A binder at this site must cover hydrophobic side chains on largely helical protein surface while accommodating the charged and polar groups interspersed among them. The target was a bacterial ribbon-helix-helix protein of the CopG domain-containing type, possibly a single domain of it, and the binder was an antibody Fv.

Target sequence: MKPAKIMSISLPPDMQKEVSSVAREERRTVSEVIREAFRQYMALRTVAEIRKQAKKKFGKKMPSLEQINNMVHEGRK

Starting heavy and light chains: VH: EVQLVQSGAELKKPGESLKISCKASGYSFLFRNIVWVRQMPGEGLEWMGSIYPIFNGSRYSLSFEGRVTFSVDKSTTTAYLQWSSLKVSDSAIYYCARRKYAGGGSATLDPWGQGTLVTVSS VL: DIVMTQSPSSLSASVGDRVTITCRASQSISNYLNWYQQKPGKAPKVLIYAASRLQSGIPSRFSGSGSGSHFTLTISSLQPEDFATYYCQESYGILSWTFGQGTKVEIK

The predicted pose of the binder on its target:
């Protein structure tokens, strides 16, 4: 596991409240909540980009959700 | 108390549109996926897809892509499932459920809504 | 999609029996496997998560085991309230989740 790097961000007040509430409810740090949300965002972006490129190159042939899931789980290691 | 409360039973005819709701309360709606699950009469549970409210990101199983649409209203913490044109084969109970972190990097569906019975007949 | 296959599809048992239900995944899913219970006319509820961890409020007679592609749910001593349908569900997917077809546990 790589050493964590620290960054500071600002959030709109309602978003900050939501993130803090989820962290409290799940007994997780704010950083853990944001990392999970970012992983989901990146997964959706990756699917959209792969489908766009596959459509250009291969017409109807698209990467499977299984292939995308495997990529995401490899990144969690 | 965390709750998902679904709209009431529907009796529809083929070709009609329908939008059913799932009102979430008691938790932070924005960062938790809402999952939709179909259960046909006498059958098992079938994952339809999910929506992630913070960026309105919908994902559909192959069986349902193009057949249904998910949406959310963040101000009322309500998720929606809709059809533009119902078929008799859409007759089923439809559940919403919250995807929740359960520990150890895993997630569960908890809680579930009470289900919405949709009956489509000529 | 990951295909989840349960066995048996149904079983009959008596109060006090030990019941074992199996679930197989079409690919390795590590320990990303949940078990749900559904009674007639009710929504499902979670029993086990991460293959073997007991959900808060669930009796200890329920246990789960397995990893990779083969999983089991065990009820050590069946009680009257345990007659229900049980589903496994993979939580490996970020974008999709699949249920097994279910196992109905009926009173003998």
């Amino acid at each position: 596991m790589k050493p964590a790097k620290i960054m500071s961000i600002s959030l709109p007040p309602d978003m900050q409240k939501e993130v803090s509430s989820v962290a409290r409810e799940e007994r997780r740090t704010v950083s853990e909540v944001i990392r999970e949300a970012f992983r989901q965002y990146m997964a959706l972006r990756t699917v959209a980009e792969i489908r766009k490129q596959a459509k250009k190159k291969f017409g109807k042939k698209m990467p499977s959700l299984e292939q995308i899931n495997n990529m995401v789980h490899e990144g969690r290691k | 108390e965390v709750q998902l409360v679904q709209s009431g039973a529907e009796l529809k005819k083929p070709g009609e549109s329908l939008k059913i709701s799932c009102k979430a309360s008691g938790y932070s709606f924005l960062f938790r996926n809402i999952v939709w699950v179909r259960q046909m009469p006498g059958e098992g549970l079938e994952w339809m897809g999910s929506i992630y409210p913070i960026f309105n990101g919908s994902r559909y199983s192959l069986s349902f892509e193009g057949r249904v649409t998910f949406s959310v209203d963040k101000s009322t913490t309500t998720a929606y499932l809709q059809w533009s044109s119902l078929k008799v084969s859409d007759s089923a109970i439809y559940y919403c459920a919250r995807r929740k972190y359960a520990g150890g990097g895993s997630a569960t569906l908890d809680p579930w809504g009470q289900g919405t019975l949709v009956t489509v007949s000529s | 999609d990951i295909v989840m296959t349960q066995s048996p599809s149904s079983l009959s048992a008596s109060v006090g029996d030990r019941v074992t239900i199996t679930c197989r995944a079409s690919q390795s899913i590590s320990n990303y496997l949940n078990w749900y219970q559904q009674k007639p006319g009710k929504a499902p509820k979670v029993l086990i998560y991460a293959a073997s961890r007991l959900q808060s409020g669930i009796p200890s007679r329920f246990s789960g085991s397995g990893s990779g592609s083969h999983f089991t749910l065990t009820i050590s001593s069946l009680q009257p309230e345990d007659f229900a349908t049980y589903y496994c569900q993979e939580s490996y997917g970020i974008l999709s989740w699949t249920f097994g077809q279910g196992t109905k546990v009926e009173i003998k």

All structures and outcomes were computed predictions, and no affinity was measured. Numbering is sequential along each chain rather than by an antibody scheme. Binder residues are marked heavy or light, and all others belong to the target. Each trial was compared with the parent, the best design up to that point.

## Trial 1: heavy 30 and light 92

Heavy Leu30, which lay against target Glu18, was changed to Tyr, and light Tyr92, against His73, to His. In the predictions, the pair was a non-event for binding, and the parent was kept. Heavy Tyr30 still met Glu18, while light His92 only grazed His73 and Arg76. Small gains and losses may have cancelled.

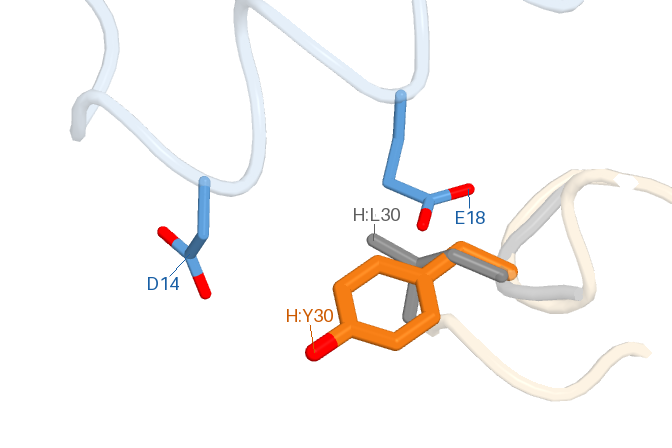
Heavy Leu30 to Tyr near Asp14 and Glu18, with the old side chain gray, the new one orange and target residues blue. The close-ups each come from a single predicted structure, whose polar contacts are dashed; the discussion ignores those that don't recur across predictions.

## Trial 2: heavy 31

Heavy Phe31 to Asn replaced a CDR-H1 ring that contacted target Glu18, Val19, Val22 and Ala37. The change was predicted to render the binder less potent at binding than the parent. No reliable pose emerged, but a small amide was probably a poor match for this mostly hydrophobic patch.

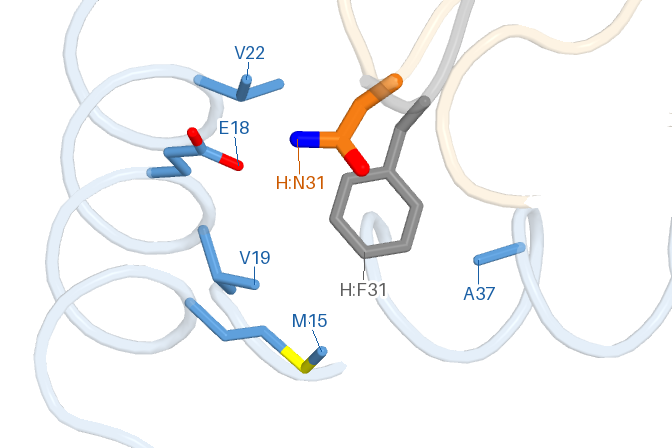
Heavy Phe31 to Asn among target Met15, Glu18, Val19, Val22 and Ala37.

## Trial 3: heavy 28 and 55

Heavy Ser28, hydrogen-bonded to target Glu25, became Gly, and heavy Phe55, resting on Tyr41 from CDR-H2, became Leu. The binder bearing both was predicted to engage the target more tightly, and it became the parent. Heavy Leu55 contacted Gln40, Tyr41 and Leu44. Heavy Gly28 touched little, but the backbones of heavy Phe29 and heavy Leu30 gained hydrogen bonds to Glu18. Glycine may have let the loop settle, or leucine may have fitted the helix better; neither was tested alone.

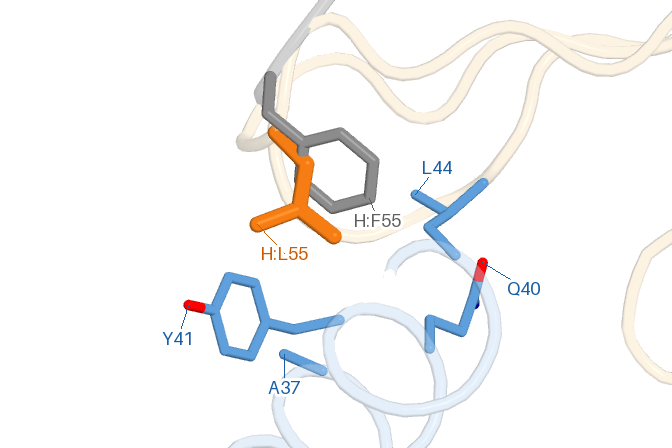
Heavy Phe55 to Leu beside target Ala37, Gln40, Tyr41 and Leu44.

## Trial 4: heavy 52 and 55

Heavy Tyr52 to His altered a contact with target Ala37 and Gln40, and heavy Leu55 to Met one with Gln40, Tyr41 and Leu44. The pair amounted to a large predicted loss for binding and was discarded. The pose was uncertain, though a smaller ring and a more flexible chain may have covered the helix poorly.

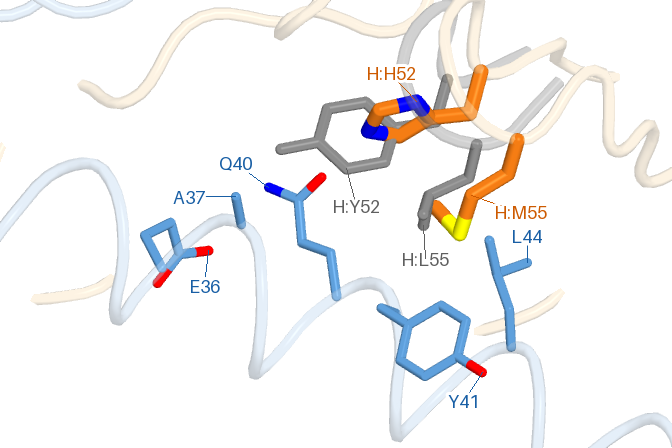
Heavy Tyr52 to His and heavy Leu55 to Met near target Ala37, Gln40, Tyr41 and Leu44.

## Trial 5: heavy 28 and 30

Heavy Gly28, which skimmed target Glu18, Ser21 and Val22, became Trp. Heavy Leu30, which met Glu18 through packing and a backbone hydrogen bond, became Arg. These changes were expected to leave binding less potent than the parent's. The complex could not be placed reliably; added bulk may have crowded CDR-H1.

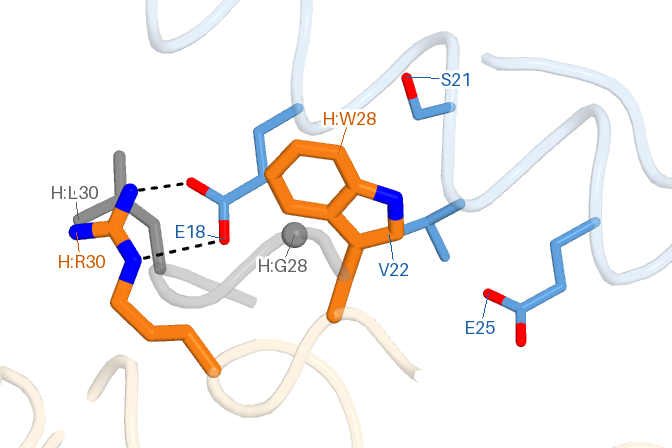
Heavy Gly28 to Trp and heavy Leu30 to Arg near target Glu18, Ser21, Val22 and Glu25.

## Trial 6: heavy 55 and light 92

Heavy Leu55, against target Gln40, Tyr41 and Leu44, became Tyr, and light Tyr92, against His73, became Ala. As modelled, this binder engaged the target less tightly than the parent. Heavy Tyr55 no longer contacted Gln40, and light Ala92 held His73 only by a backbone hydrogen bond. Reduced packing at either position could account for the result.

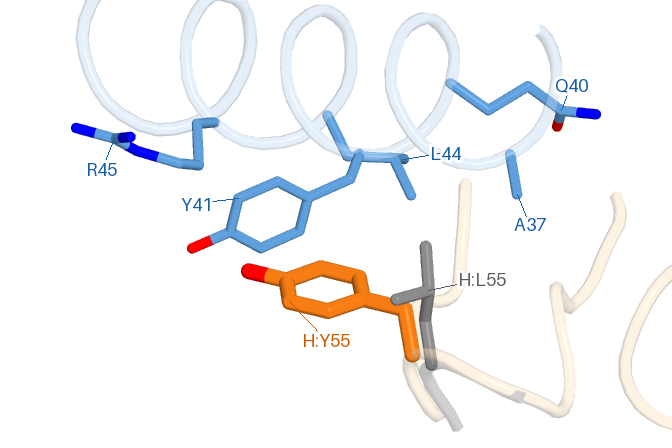
Heavy Leu55 to Tyr beside target Gln40, Tyr41, Leu44 and Arg45.

## Trial 7: heavy 28 and light 95

Heavy Gly28, lightly touching target Glu18, Ser21 and Val22, became Gln, and light Leu95, set against Ala43, Leu44 and Val47, became Ile. The computed outcome was a large loss for binding. No dependable structure resulted. Glutamine may have disturbed CDR-H1, or isoleucine, which branches nearer the backbone, may have misfitted the hydrophobic surface.

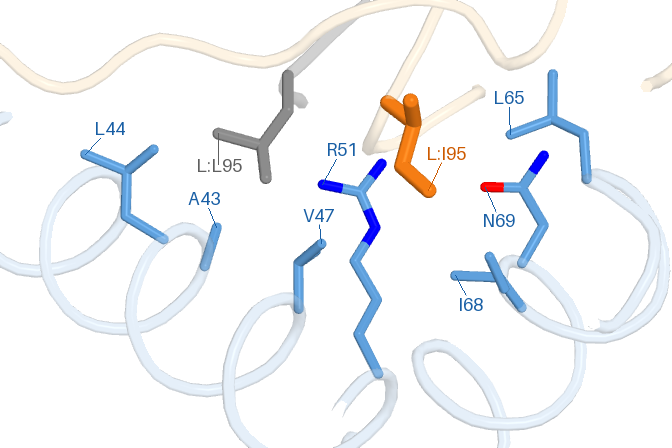
Light Leu95 to Ile among target Ala43, Leu44, Val47, Leu65 and Ile68.

## Trial 8: heavy 32

Heavy Arg32 to Tyr replaced a residue that lay on target Val22 and formed salt bridges with Glu26 and Glu36, close to the like-charged Arg28. This was predicted to make the binder less potent at binding than the parent. The new contacts were unresolved, but losing a positive charge among glutamates was the likely cost.

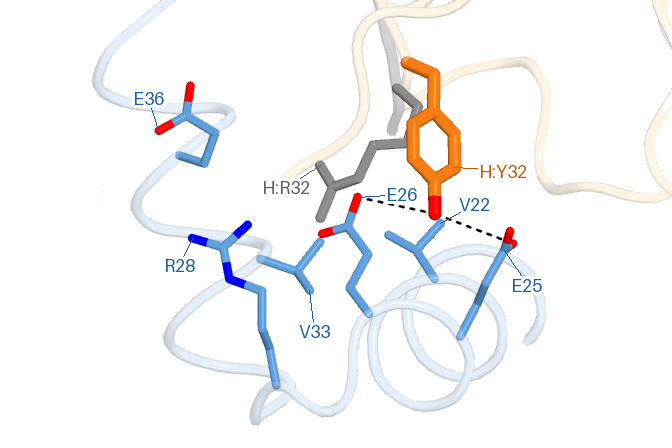
Heavy Arg32 to Tyr near target Val22, Glu25, Glu26, Arg28 and Glu36.

## Trial 9: heavy 31 and 32

Heavy Phe31, surrounded by target Met15, Glu18, Val19, Val33 and Ala37, became Met, and heavy Arg32, paired with Glu26 and Glu36, again became Tyr. The resulting binder was predicted to engage far less tightly than the parent. Its pose was unreliable, but the steeper drop than in trial 8 suggested that methionine, although hydrophobic, could not replace the ring.

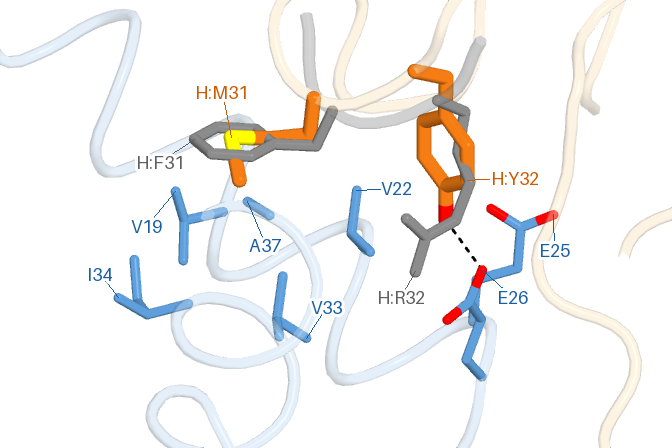
Heavy Phe31 to Met and heavy Arg32 to Tyr near target Val19, Val22, Glu26, Val33 and Ala37.

## Trial 10: heavy 59 and light 94

Heavy Arg59, near the positive target Arg51, became Phe, and light Ile94, touching Gln40 from CDR-L3, became Tyr. The pair was a large predicted gain for binding and was carried forward. Heavy Phe59 lay on Ala43 and Leu44. Light Tyr94 hydrogen-bonded to Glu36 and Arg39, made a backbone hydrogen bond with Asn69, and contacted Gln40 and Val72. Heavy Arg99 also gained a salt bridge to Glu36. Relieved repulsion, hydrophobic cover and new polar bonds may all have contributed, in unknown shares.

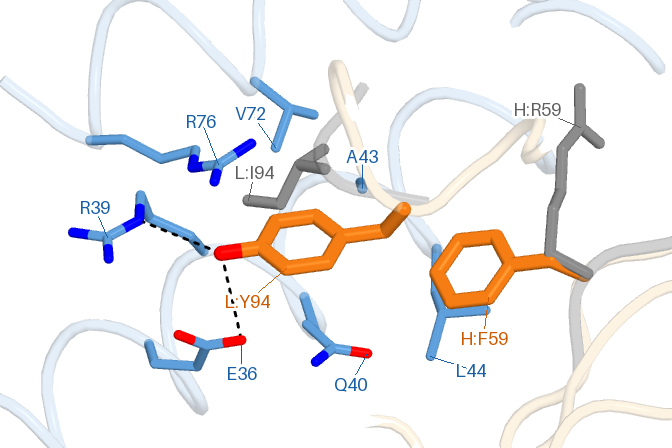
Heavy Arg59 to Phe and light Ile94 to Tyr near target Glu36, Arg39, Gln40, Ala43 and Leu44.

## Trial 11: heavy 29 and 32

Heavy Phe29, scarcely reaching target Glu18, became Tyr. Heavy Arg32, now bridging Glu25 and Glu26 while lying on Val22, became Lys. Together they were expected to render binding far less potent than the parent's. No trustworthy pose was obtained. Lysine kept the charge but may have lacked arginine's reach and hydrogen-bonding geometry, or the added hydroxyl may have upset the loop.

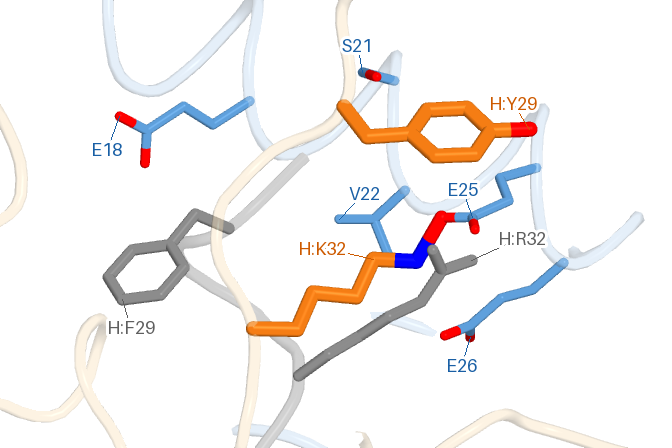
Heavy Phe29 to Tyr and heavy Arg32 to Lys near target Glu18, Val22, Glu25 and Glu26.

## Trial 12: heavy 55 and 59

Heavy Leu55 to Phe and heavy Phe59 to Arg restored starting residues at positions that together covered target Gln40, Tyr41, Ala43 and Leu44. The binder bearing them was modelled as engaging far less tightly than the parent. Both still touched Leu44, but their Gln40 and Ala43 contacts disappeared, as did the bridge from heavy Arg99 to Glu36. This helix face apparently preferred the parent's leucine and phenylalanine as a pair.

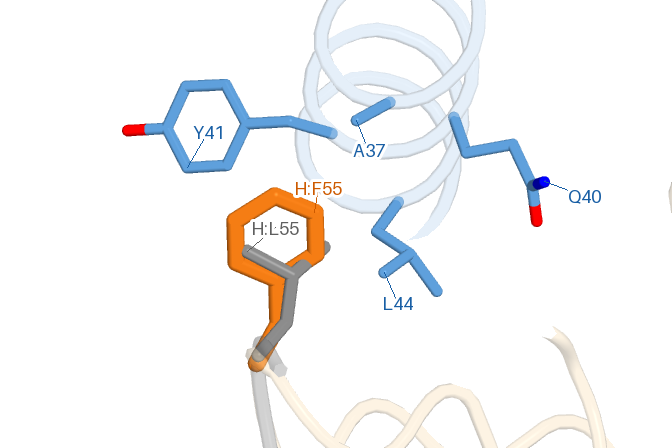
Heavy Leu55 to Phe beside target Ala37, Gln40, Tyr41 and Leu44.

## Trial 13: heavy 27 and 101

Heavy Tyr27, in marginal contact with target Glu25, became Trp, and heavy Tyr101, against Glu26 and Arg28 from CDR-H3, became Asn. The predictions showed a loss for binding. Heavy Trp27 remained peripheral, while heavy Asn101 kept both contacts and added hydrogen bonds with Glu26 and Glu36. Heavy Arg32 traded Glu25 for Glu36 and approached Arg28. The contacts did not clearly explain the loss.

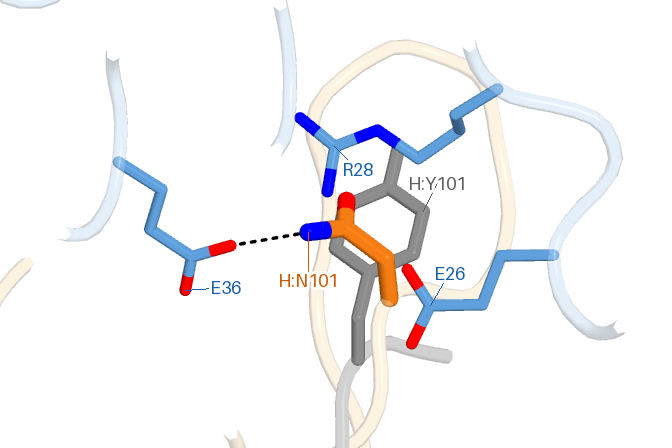
Heavy Tyr101 to Asn near target Glu26, Arg28 and Glu36.

## Trial 14: heavy 52 and 105

Heavy Tyr52, covering target Ala37 and Gln40, became Gly, and heavy Gly105, which had a backbone hydrogen bond to Arg76, became Met. The changes were computed to leave the binder far less potent at binding than the parent. The pose was undetermined. Removing the ring may have left a gap, and methionine may have distorted CDR-H3.

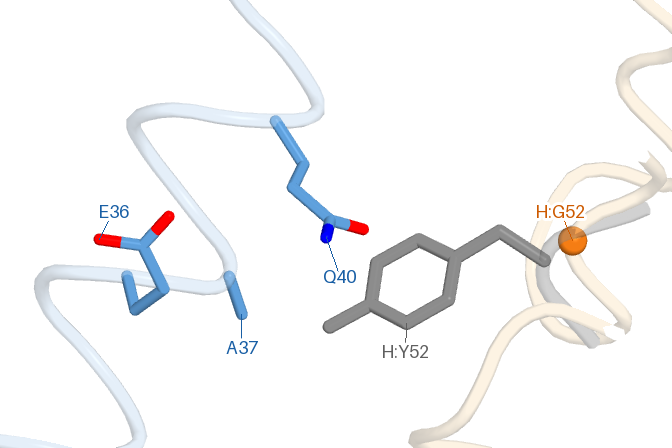
Heavy Tyr52 to Gly beside target Glu36, Ala37 and Gln40.

## Trial 15: heavy 52 and 54

Heavy Tyr52, on target Ala37 and Gln40, became Gln, and heavy Ile54, on Met15, became Val. This binder was predicted to hold the target far less tightly than the parent. It had no reliable pose, but both changes removed nonpolar surface from CDR-H2, which probably loosened packing.

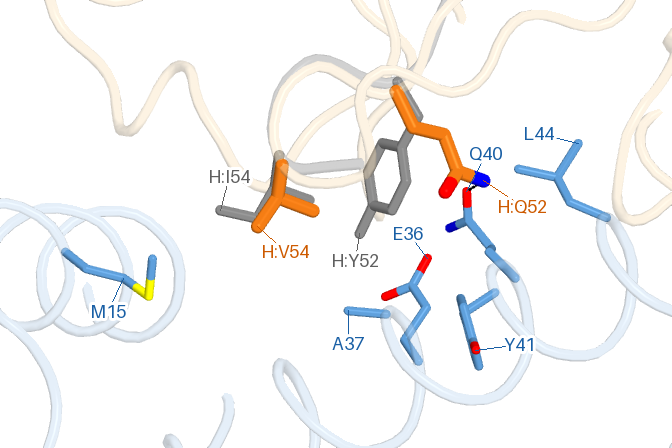
Heavy Tyr52 to Gln and heavy Ile54 to Val near target Met15, Ala37 and Gln40.

## Trial 16: heavy 28

Heavy Gly28 to Asn added a side chain where the parent just brushed target Glu18, Val22 and Glu25. The change was a predicted loss for binding. Heavy Asn28 nevertheless hydrogen-bonded to the Glu18 backbone and contacted Val22, so contacts alone gave no explanation. Glycine's small size or backbone freedom may have mattered more, consistent with trials 3, 5 and 7.

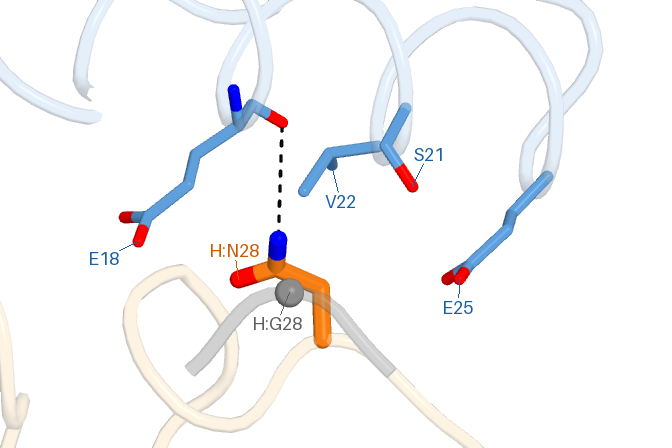
Heavy Gly28 to Asn near target Glu18, Ser21, Val22 and Glu25.

## Trial 17: heavy 107

Heavy Ala107 to His enlarged a CDR-H3 residue that had no consistent target contact. It was predicted to render the binder more potent at binding, and this design became the parent. Heavy His107 lay against Glu36 and hydrogen-bonded to it, while light Tyr94 stopped packing there. Light Tyr32 and light Ser91 gained contacts with Arg76. Histidine probably offered the carboxylate a donor that alanine lacked.

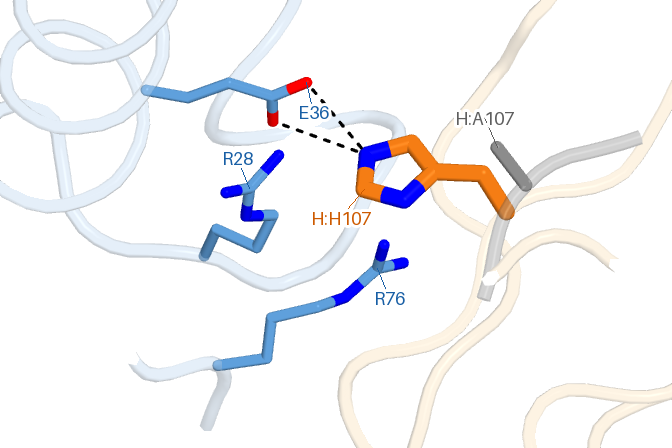
Heavy Ala107 to His near target Arg28, Glu36 and Arg76.

## Trial 18: heavy 55 and 99

Heavy Leu55, on target Gln40, Tyr41 and Leu44, became Tyr, and heavy Arg99, bridged to Glu36 near Arg76, became Lys. The binder bearing both was expected to engage far less tightly than the parent. Heavy Tyr55 hydrogen-bonded to the Gln40 and Tyr41 backbones but no longer packed against Gln40, and heavy Lys99 made no lasting contact. The new bonds apparently did not repay the lost packing and salt bridge.

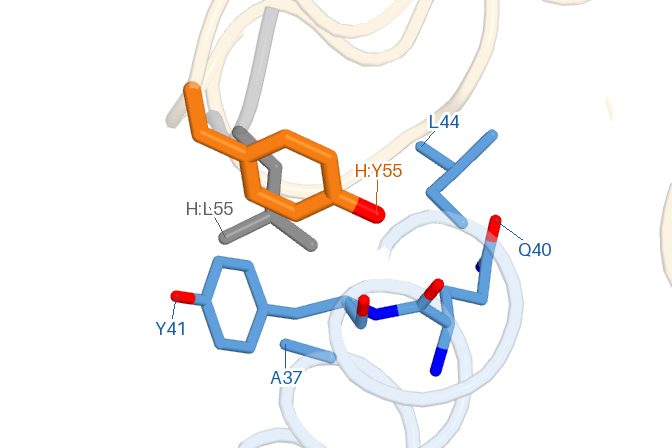
Heavy Leu55 to Tyr beside target Ala37, Gln40, Tyr41 and Leu44.

## Final design and target preferences

The best design came from trial 17. It carried heavy Ser28 to Gly, heavy Phe55 to Leu, heavy Arg59 to Phe, heavy Ala107 to His and light Ile94 to Tyr. Its predicted binding was far better than the starting design's, with moderate confidence in the modelled interface.

Final sequences: VH: EVQLVQSGAELKKPGESLKISCKASGYGFLFRNIVWVRQMPGEGLEWMGSIYPILNGSFYSLSFEGRVTFSVDKSTTTAYLQWSSLKVSDSAIYYCARRKYAGGGSHTLDPWGQGTLVTVSS VL: DIVMTQSPSSLSASVGDRVTITCRASQSISNYLNWYQQKPGKAPKVLIYAASRLQSGIPSRFSGSGSGSHFTLTISSLQPEDFATYYCQESYGYLSWTFGQGTKVEIK

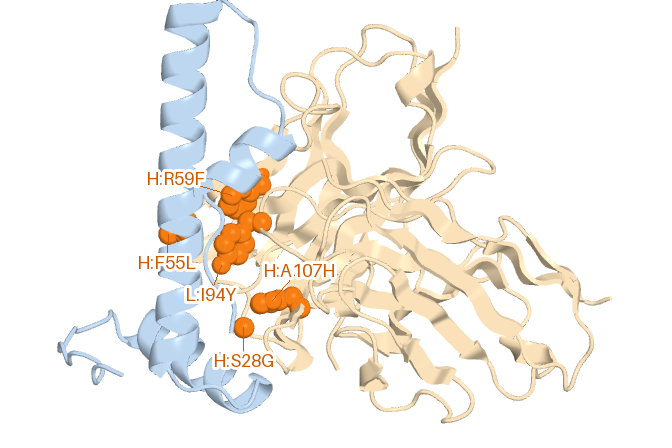
The final complex, with the target pale blue, the binder pale orange and side chains that differ from the start as orange spheres.

The predictions favored hydrophobic cover of the target helices: aromatic rings at heavy 31, 52 and 59, and leucines at heavy 55 and light 95. For the glutamates they favored heavy Arg32 facing Glu25 and Glu26, and heavy Arg99 and heavy His107 facing Glu36. Light Tyr94 covered Arg39 and Gln40, and glycine was preferred at heavy 28.

Single changes argued against asparagine at heavy 28 or 31 and against replacing the charge at heavy 32 with a ring. Paired changes argued, less specifically, against shrinking heavy 52, placing a ring at heavy 55 or arginine at heavy 59, and treating lysine as a substitute for the salt-bridging arginines.